Engineer: The surface this binder covers is a patch of helices, strands and loops, with acidic, aromatic and basic side chains, on a GNAT family N-acetyltransferase from Streptomycetaceae.

The target sequence is: MLAVDVRQALRDGRTVEESAARAWRFSARTVDQHGDFLLAFVDGGVCVGAFEIRGSRADDGSGGKYLFDLAPAGRFRWALGRRLPLPPGRNPARILTGQHLRQFLDAEPRRAFGTGQD

The starting design, a 69-residue minibinder, is: SPEAQYFRYKRMRELALHVARLFLEQVIRSGGGDAEARRLLAQSLGYFVRDYRMYLYWKPRYERARRAA

Co-folded model of the target and the binder:
């Protein structure tokens, strides 16, 4: 699945969905191999949106940027308000694997699932 | 395409399994007392079964298409 940093777009007054759908730098291979779900995050990797990618298209013939057709991802609603297990780096466009999600419990306090976030 | 659908459901199945494991571990840790973790475990297993069926549907179609190319 993919994860995108929406801090600047939210600051500009866009919705989370509008911000997550717009022009992100990914390779065609990355979109093909990982373009199932899209999580939107802000400071500290805090999840603010969870989406299914229903479709993708290249924004232009050369930028390496993609536009996404998004719908709510009910299966990841539990991730909202939680800190994502992001790989190291400052790239605003990231790849999350199932291995990263599995390590989520190993890295985060138990309270991340149980209290005040529902 | 058969290739895109095969890889999509292969990934979705794997993700659903990892999420199910996540909530299974929380159910065990809570001694079964965390109702939200139990609900999310059951939901994740449902997605895993659905994604696995779609994966099994697309796998032979992908393999045929790859051989024809």
């Amino acid at each position: 699945m993919l994860a995108v940093d929406v801090r600047q777009a939210l600051r500009d007054g866009r919705t989370v969905e509008e911000s997550a759908a717009r022009a992100w730098r990914f390779s065609a291979r990355t979109v093909d191999q990982h373009g199932d779900f899209l999580l939107a995050f802000v400071d500290g990797g805090v999840c603010v949106g969870a989406f299914e990618i229903r479709g993708s298209r290249a924004d232009d013939g050369s930028g390496g940027k993609y536009l996404f057709d998004l719908a709510p991802a009910g299966r990841f609603r539990w991730a909202l308000g939680r800190r994502l297990p992001l790989p190291p780096g400052r790239n605003p466009a990231r790849i999350l694997t199932g291995q990263h999600l599995r390590q989520f419990l190993d890295a985060e306090p138990r309270r991340a699932f149980g209290t005040g976030q529902d | 395409s058969p290739e895109a659908q095969y890889f999509r459901y292969k990934r979705m199945r794997e993700l659903a399994l990892h999420v199910a494991r996540l909530f299974l571990e929380q159910v065990i840790r809570s001694g079964g007392g965390d109702a939200e973790a139990r609900r999310l475990l059951a939901q994740s297993l449902g997605y895993f079964v659905r994604d696995y069926r779609m994966y099994l549907y697309w796998k032979p179609r992908y393999e045929r298409a790859r051989r024809a190319a």

Analyst: All structures and outcomes here are computed, with no experiment behind them. The binder's first helix supplies most of the modelled contacts, with its second helix alongside. Each design is compared with the parent, the best one so far.

Engineer: If Arg11Ser + Asp51Asn were made, would binding suffer?

Analyst: Yes, predicted binding suffers badly. In the parent, binder Arg11 hydrogen-bonds to the backbone of target Asp32 and Gln33 and pairs with Asp36, while binder Asp51 pairs with target Arg75. The variant has no reliable placement. Removing two salt bridges is a plausible cause, though their effects can't be separated.

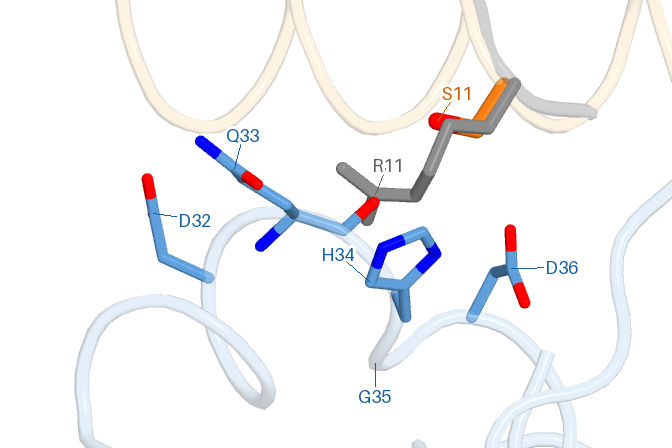
Arg11Ser overlaid on the parent's pose, old side chain gray and new orange, with target Asp32, Gln33 and Asp36 in blue. Each close-up shows one of several predicted models, with close polar atoms joined by dashes; the discussion ignores those that don't recur across predictions.

Engineer: Suppose Val19Ala + Leu22Glu + Phe23Ile + Glu25His were present. Would this be a poorer binder?

Analyst: Yes, a far poorer one in the prediction, with no settled binding mode. Binder Val19, Leu22 and Phe23 cover target Phe76, Trp78, Leu105 and Phe113, while binder Glu25 only grazes that leucine. Smaller side chains and a new charge probably suit this oily patch poorly.

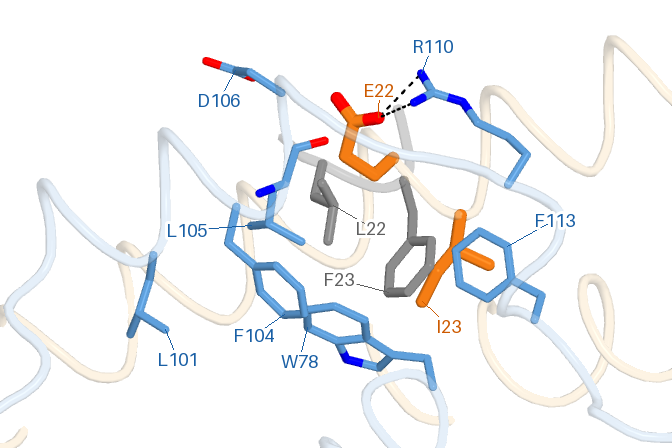
Leu22Glu and Phe23Ile beside target Trp78, Leu105 and Phe113.

Engineer: Would Arg21Tyr + Tyr47Arg bind more weakly than the parent, or more strongly?

Analyst: Much more weakly, the prediction says, and its position is uncertain. Replacing binder Arg21 removes a like charge near target Arg102. However, binder Tyr47 lies against target Arg75, so an arginine there may create a new repulsion.

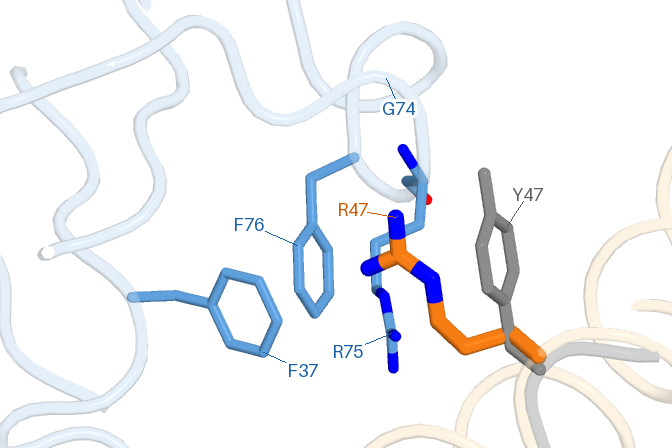
Tyr47Arg overlaid on the parent's pose, near target Phe37, Arg75 and Phe76.

Engineer: How does Arg11Tyr + Tyr47Gln fare?

Analyst: It is predicted to fare far worse, without a dependable fit. Tyrosine cannot reproduce binder Arg11's salt bridge to target Asp36, and glutamine lacks the ring that binder Tyr47 lays against target Arg75. Either loss could matter.

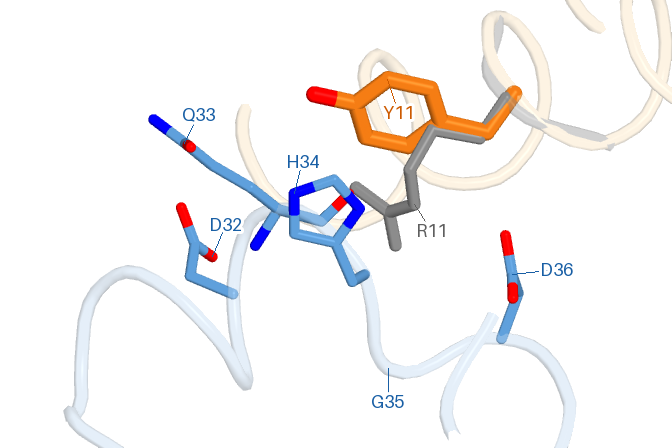
Arg11Tyr overlaid on the parent's pose, near target Asp32, Gln33 and Asp36.

Engineer: Would Met12Leu count as affinity-maturing?

Analyst: No, it sharply erodes predicted affinity. Binder Met12, on the first helix, rests against target Phe37, and this substitution alone leaves no convincing complex. Leucine is also hydrophobic, so I infer that shape matters: flexible, unbranched methionine may fit where a branched chain cannot.

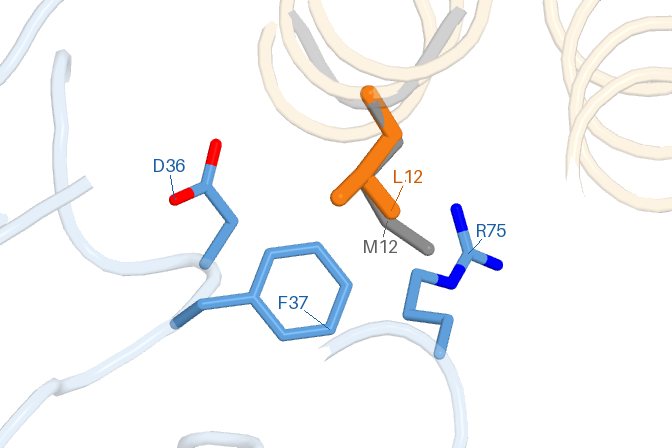
Met12Leu overlaid on the parent's pose, near target Asp36, Phe37 and Arg75.

Engineer: If Gln26His + Ala35Pro were made, would binding suffer?

Analyst: No, predicted binding improves, and this becomes the parent. Binder Gln26 only brushes target Arg110 and Phe113, whereas His26 sits against target Leu105, Pro109 and Phe113. Binder position 35 has no lasting contact either way, though proline might stabilize the start of the second helix. Neither substitution can take sole credit.

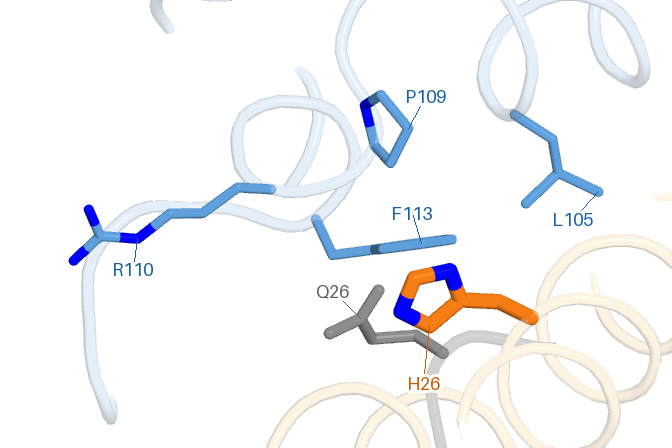
Gln26His beside target Leu105, Pro109, Arg110 and Phe113.

Engineer: Suppose Phe23Asp + Glu25Phe were present. Would the binder be poorer?

Analyst: Yes, much poorer as modelled, with no clear docking. In this parent, binder Phe23 meets target Trp78 and Phe113, and binder Glu25 pairs with target Arg102. The substitutions put a charge against aromatic rings and remove a salt bridge, both potentially costly.

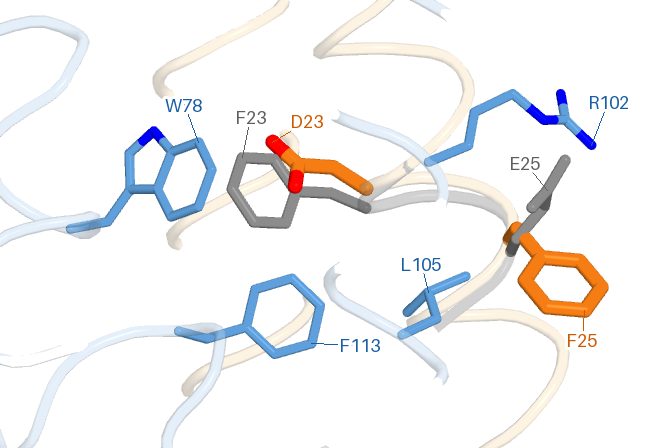
Phe23Asp and Glu25Phe overlaid on the parent's pose, near target Trp78, Arg102, Leu105 and Phe113.

Engineer: Would Val19Leu + Arg29Lys be weaker or stronger?

Analyst: Much weaker, by prediction. Binder Leu19 keeps valine's contact with target Phe76, and binder Ala37 gains one with target Phe113. But binder Arg29 touches target Leu105 and pairs with Asp106, and lysine holds neither. That loss may be responsible, or the extra bulk at 19.

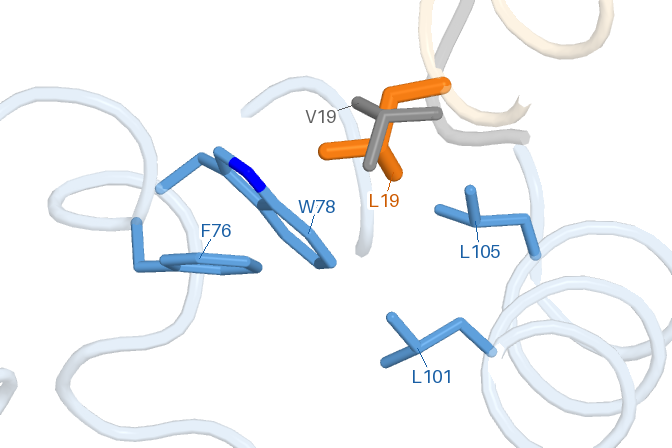
Val19Leu beside target Phe76, Trp78, Leu101 and Leu105.

Engineer: How does Arg8His + Met12Glu + Glu25His + Leu40Phe fare?

Analyst: Far worse in the computation, which cannot place it reliably. Binder Arg8 and Glu25 give up the charges that pair with target Glu52 and Arg102. Binder position 12 brings an acid to target Phe37, and position 40 a larger group to target Trp78 and Phe113. Any of these could hurt.

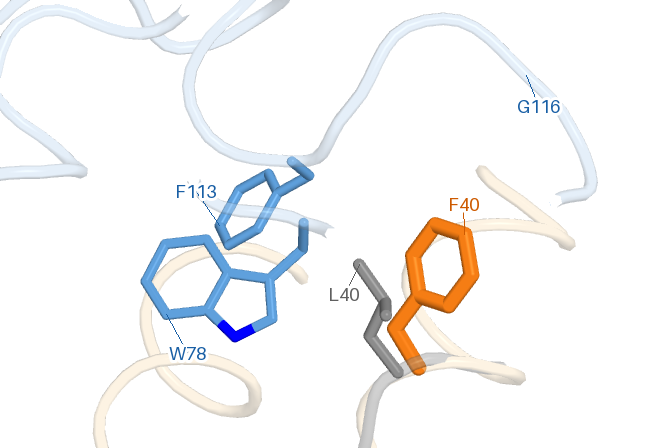
Leu40Phe overlaid on the parent's pose, near target Trp78, Phe113 and Gly116.

Engineer: Would Leu41Ala mature affinity?

Analyst: No, predicted affinity falls steeply, and the binding mode becomes uncertain. Binder Leu41, on the second helix, has no persistent contact with the target, so the contacts don't explain this.

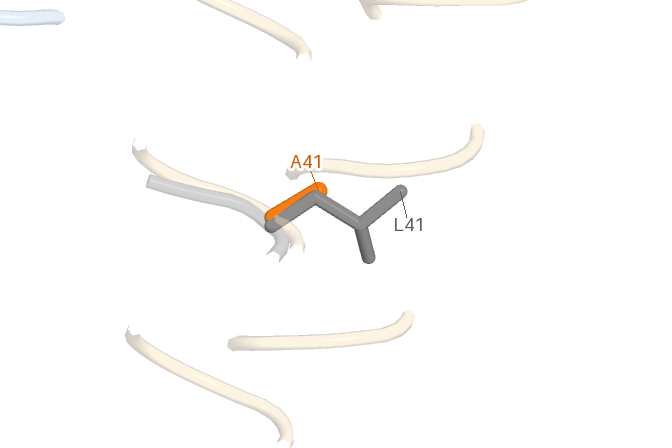
Leu41Ala overlaid on the parent's pose, with no target residue close enough to draw.

Engineer: If Arg11Glu + Glu36Lys were made, would binding suffer?

Analyst: Yes, severely, in a prediction that finds no trustworthy arrangement. Binder Arg11 donates a hydrogen bond to the backbone of target Asp32; glutamate cannot, and brings negative charge to an acidic region. That seems the likelier cause, since binder Glu36 only skims target Phe113 and Gln117.

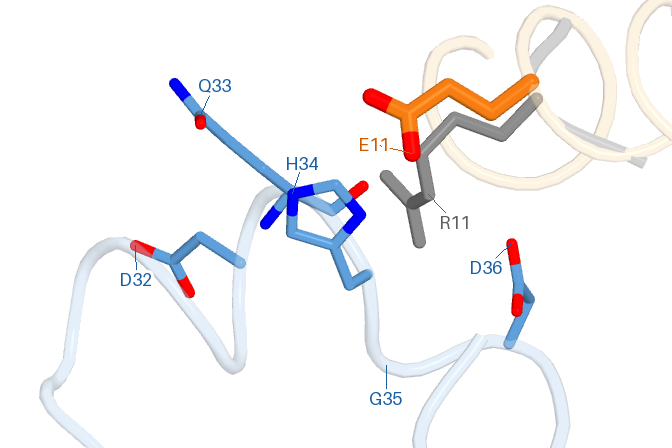
Arg11Glu overlaid on the parent's pose, near target Asp32, Gln33 and Asp36.

Engineer: Suppose Phe23Asp + Glu36Asp were present. Would that make a poorer binder?

Analyst: Yes, a far poorer one is predicted, with its placement unresolved. Shortening the binder's peripheral Glu36 keeps its charge. Suspicion falls more on binder Asp23, which would have to shed water to take phenylalanine's place against target Trp78 and Phe113.

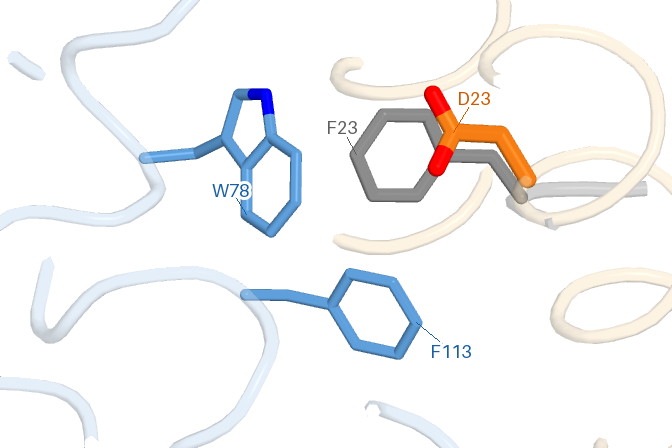
Phe23Asp overlaid on the parent's pose, near target Trp78 and Phe113.

Engineer: Would Leu15Phe + Tyr47Arg be weaker or stronger?

Analyst: Much weaker is the expectation, and no credible complex emerges. Binder Leu15 lies against target Phe37, where a ring may be too large, and binder Arg47 would again face target Arg75. Crowding and repulsion are both possible.

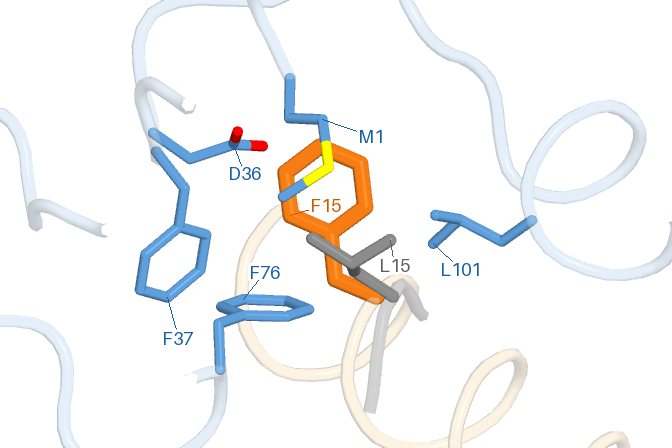
Leu15Phe overlaid on the parent's pose, near target Met1, Phe37, Phe76 and Leu101.

Engineer: Briefly, how does Gln5Glu fare?

Analyst: It fares better in the prediction and becomes the parent. Binder position 5, early in the first helix, has no stable target contact before or after, although binder Glu36 now meets target Gly114. The contacts offer no direct explanation.

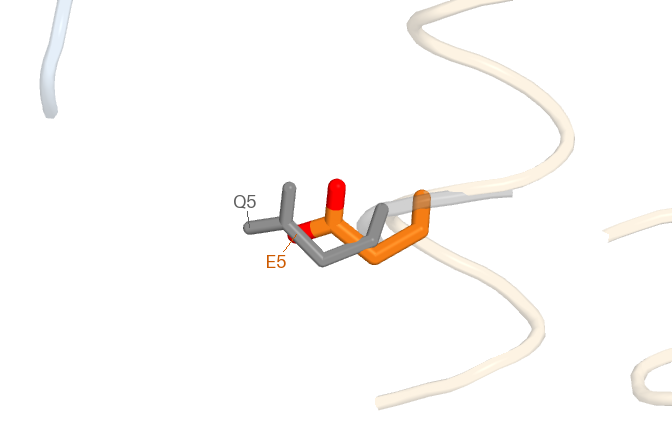
Gln5Glu, with no target residue close enough to draw.

Engineer: Would His18Glu + Leu22Ala + His26Ala + Val49Ala be affinity-maturing?

Analyst: No, computed affinity drops greatly, despite a new salt bridge from binder Glu18 to target Arg102. Binder Ala22 loses leucine's contacts with target Trp78 and Phe104, and binder Ala26 no longer reaches target Leu105 or Phe113. Binder position 49 stays off the interface, while Arg11 loses its pairing with target Asp36. One new charge pair apparently cannot offset the combined losses.

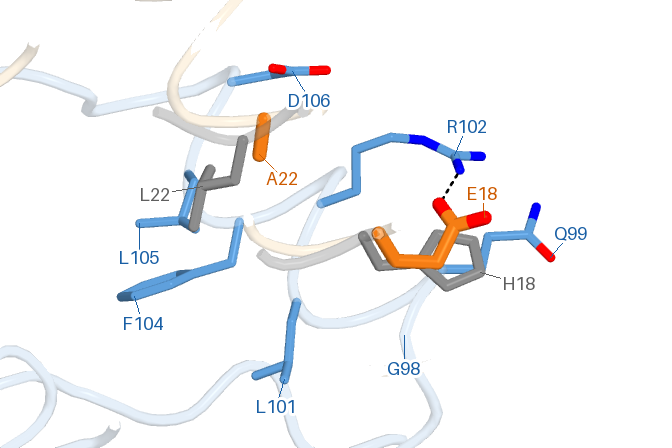
Leu22Ala and His18Glu beside target Gly98, Arg102, Phe104 and Leu105.

Engineer: If His18Phe + Glu36Gly were made, would binding suffer?

Analyst: Yes, modelled binding suffers heavily. Binder Phe18 keeps target Gly98 but loses Arg102, and binder Gly36 retains only a glancing touch of target Phe113, losing Gly114. Despite some new packing elsewhere, binder Arg8 loses its hydrogen bond to target Ile53, and binder Arg11 its salt bridge. Glycine may loosen the second helix, but its effect isn't isolated.

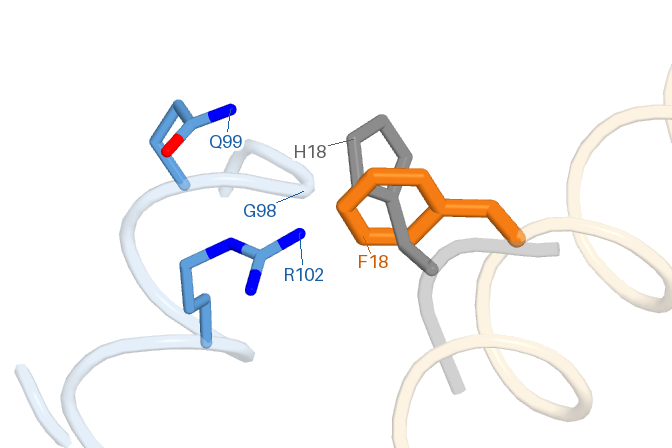
His18Phe beside target Gly98, Gln99 and Arg102.

Engineer: Suppose Arg11Val + Met12Ser + His18Met + Val19Ile were present. Would the binder be poorer?

Analyst: Yes, far poorer by prediction, with no definite seat on the target. Valine cannot make binder Arg11's bonds to target Asp32 and Asp36, and serine offers target Phe37 little of methionine's surface. The other substitutions may disturb contacts with target Gly98, Arg102, Phe76 and Trp78.

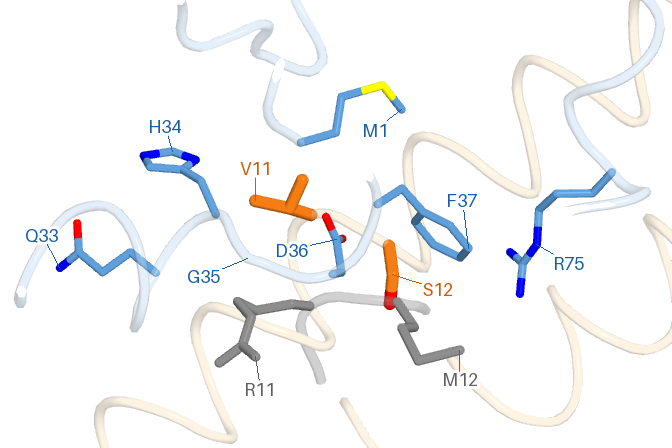
Arg11Val and Met12Ser beside target Gln33, Asp36 and Phe37.

Engineer: Would Ala4Arg + Glu14Asp + His18Phe + His26Lys be weaker or stronger?

Analyst: Stronger, as predicted, so all four carry forward. Binder Arg4 hydrogen-bonds to the backbone of target Arg54, where alanine makes no steady contact, and binder Arg8 gains a salt bridge to target Asp36. Binder position 14 stays off the target, Phe18 keeps only target Gly98, and binder Lys26 merely grazes target Leu105. The new polar bonds may outweigh the reduced packing, though no substitution is tested alone.

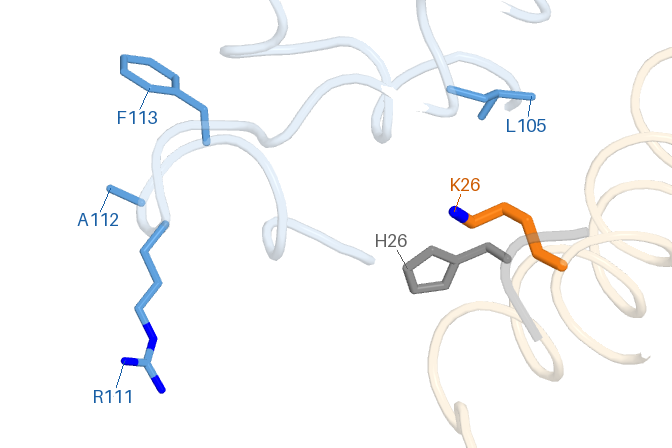
His26Lys beside target Leu105, Arg111, Ala112 and Phe113.

Engineer: How does Leu41Ala fare against this parent?

Analyst: About equally in the prediction, so the parent stays. Neither leucine nor alanine at binder position 41 holds a target contact. The same substitution is very damaging in an earlier parent, which suggests that its cost depends on the rest of the sequence.

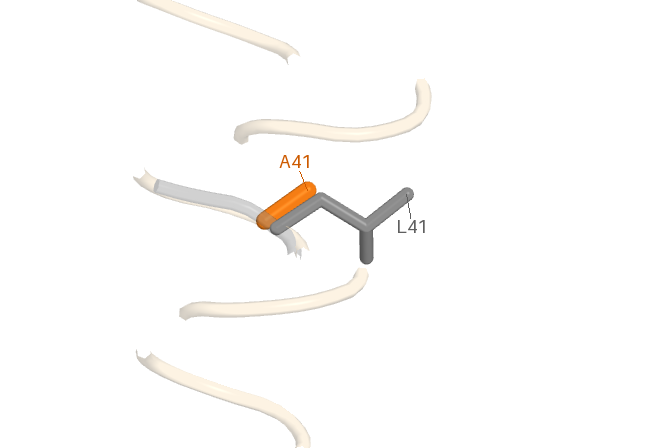
Leu41Ala, with no target residue near enough to show.

Engineer: Which design is best overall?

Analyst: The one carrying Ala4Arg + Gln5Glu + Glu14Asp + His18Phe + Gln26Lys + Ala35Pro. It is predicted to bind far better than the start, with a confidently modelled interface.

Its sequence is: SPEREYFRYKRMRDLALFVARLFLEKVIRSGGGDPEARRLLAQSLGYFVRDYRMYLYWKPRYERARRAA

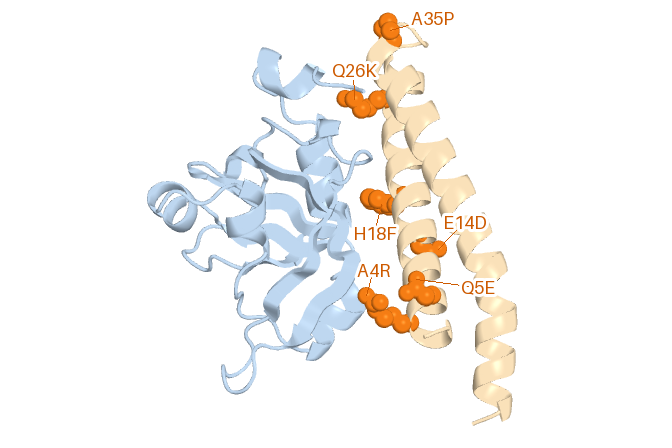
The whole final complex, target pale blue and binder pale orange, with side chains that differ from the start as orange spheres.

Engineer: What does this target want from a binder?

Analyst: The predictions favor a first helix with a hydrophobic middle and charged ends. At one end, binder arginines 4, 8 and 11 hydrogen-bond to the target backbone, with Arg8 pairing with target Asp36 and Glu52, and Arg11 with that same aspartate. In the middle, binder Met12 and Leu15 cover target Phe37, while binder Leu22 and Phe23 cover the patch around target Trp78 and Leu105. At the other end, binder Glu25 and Arg29 pair with target Arg102 and Asp106. The second helix adds Leu40 against target Trp78, and sets its Tyr47 and Asp51 against target Arg75.

The predictions disfavor even the mild change to leucine at binder position 12. Designs that replace Arg11, put acids at 12, 22 or 23, shrink Leu22 or place arginine at 47 also fare badly, though that evidence comes from combined substitutions. Binder positions without target contacts, such as 5 and 41, can still shift predicted binding, so avoid assuming they are free to change.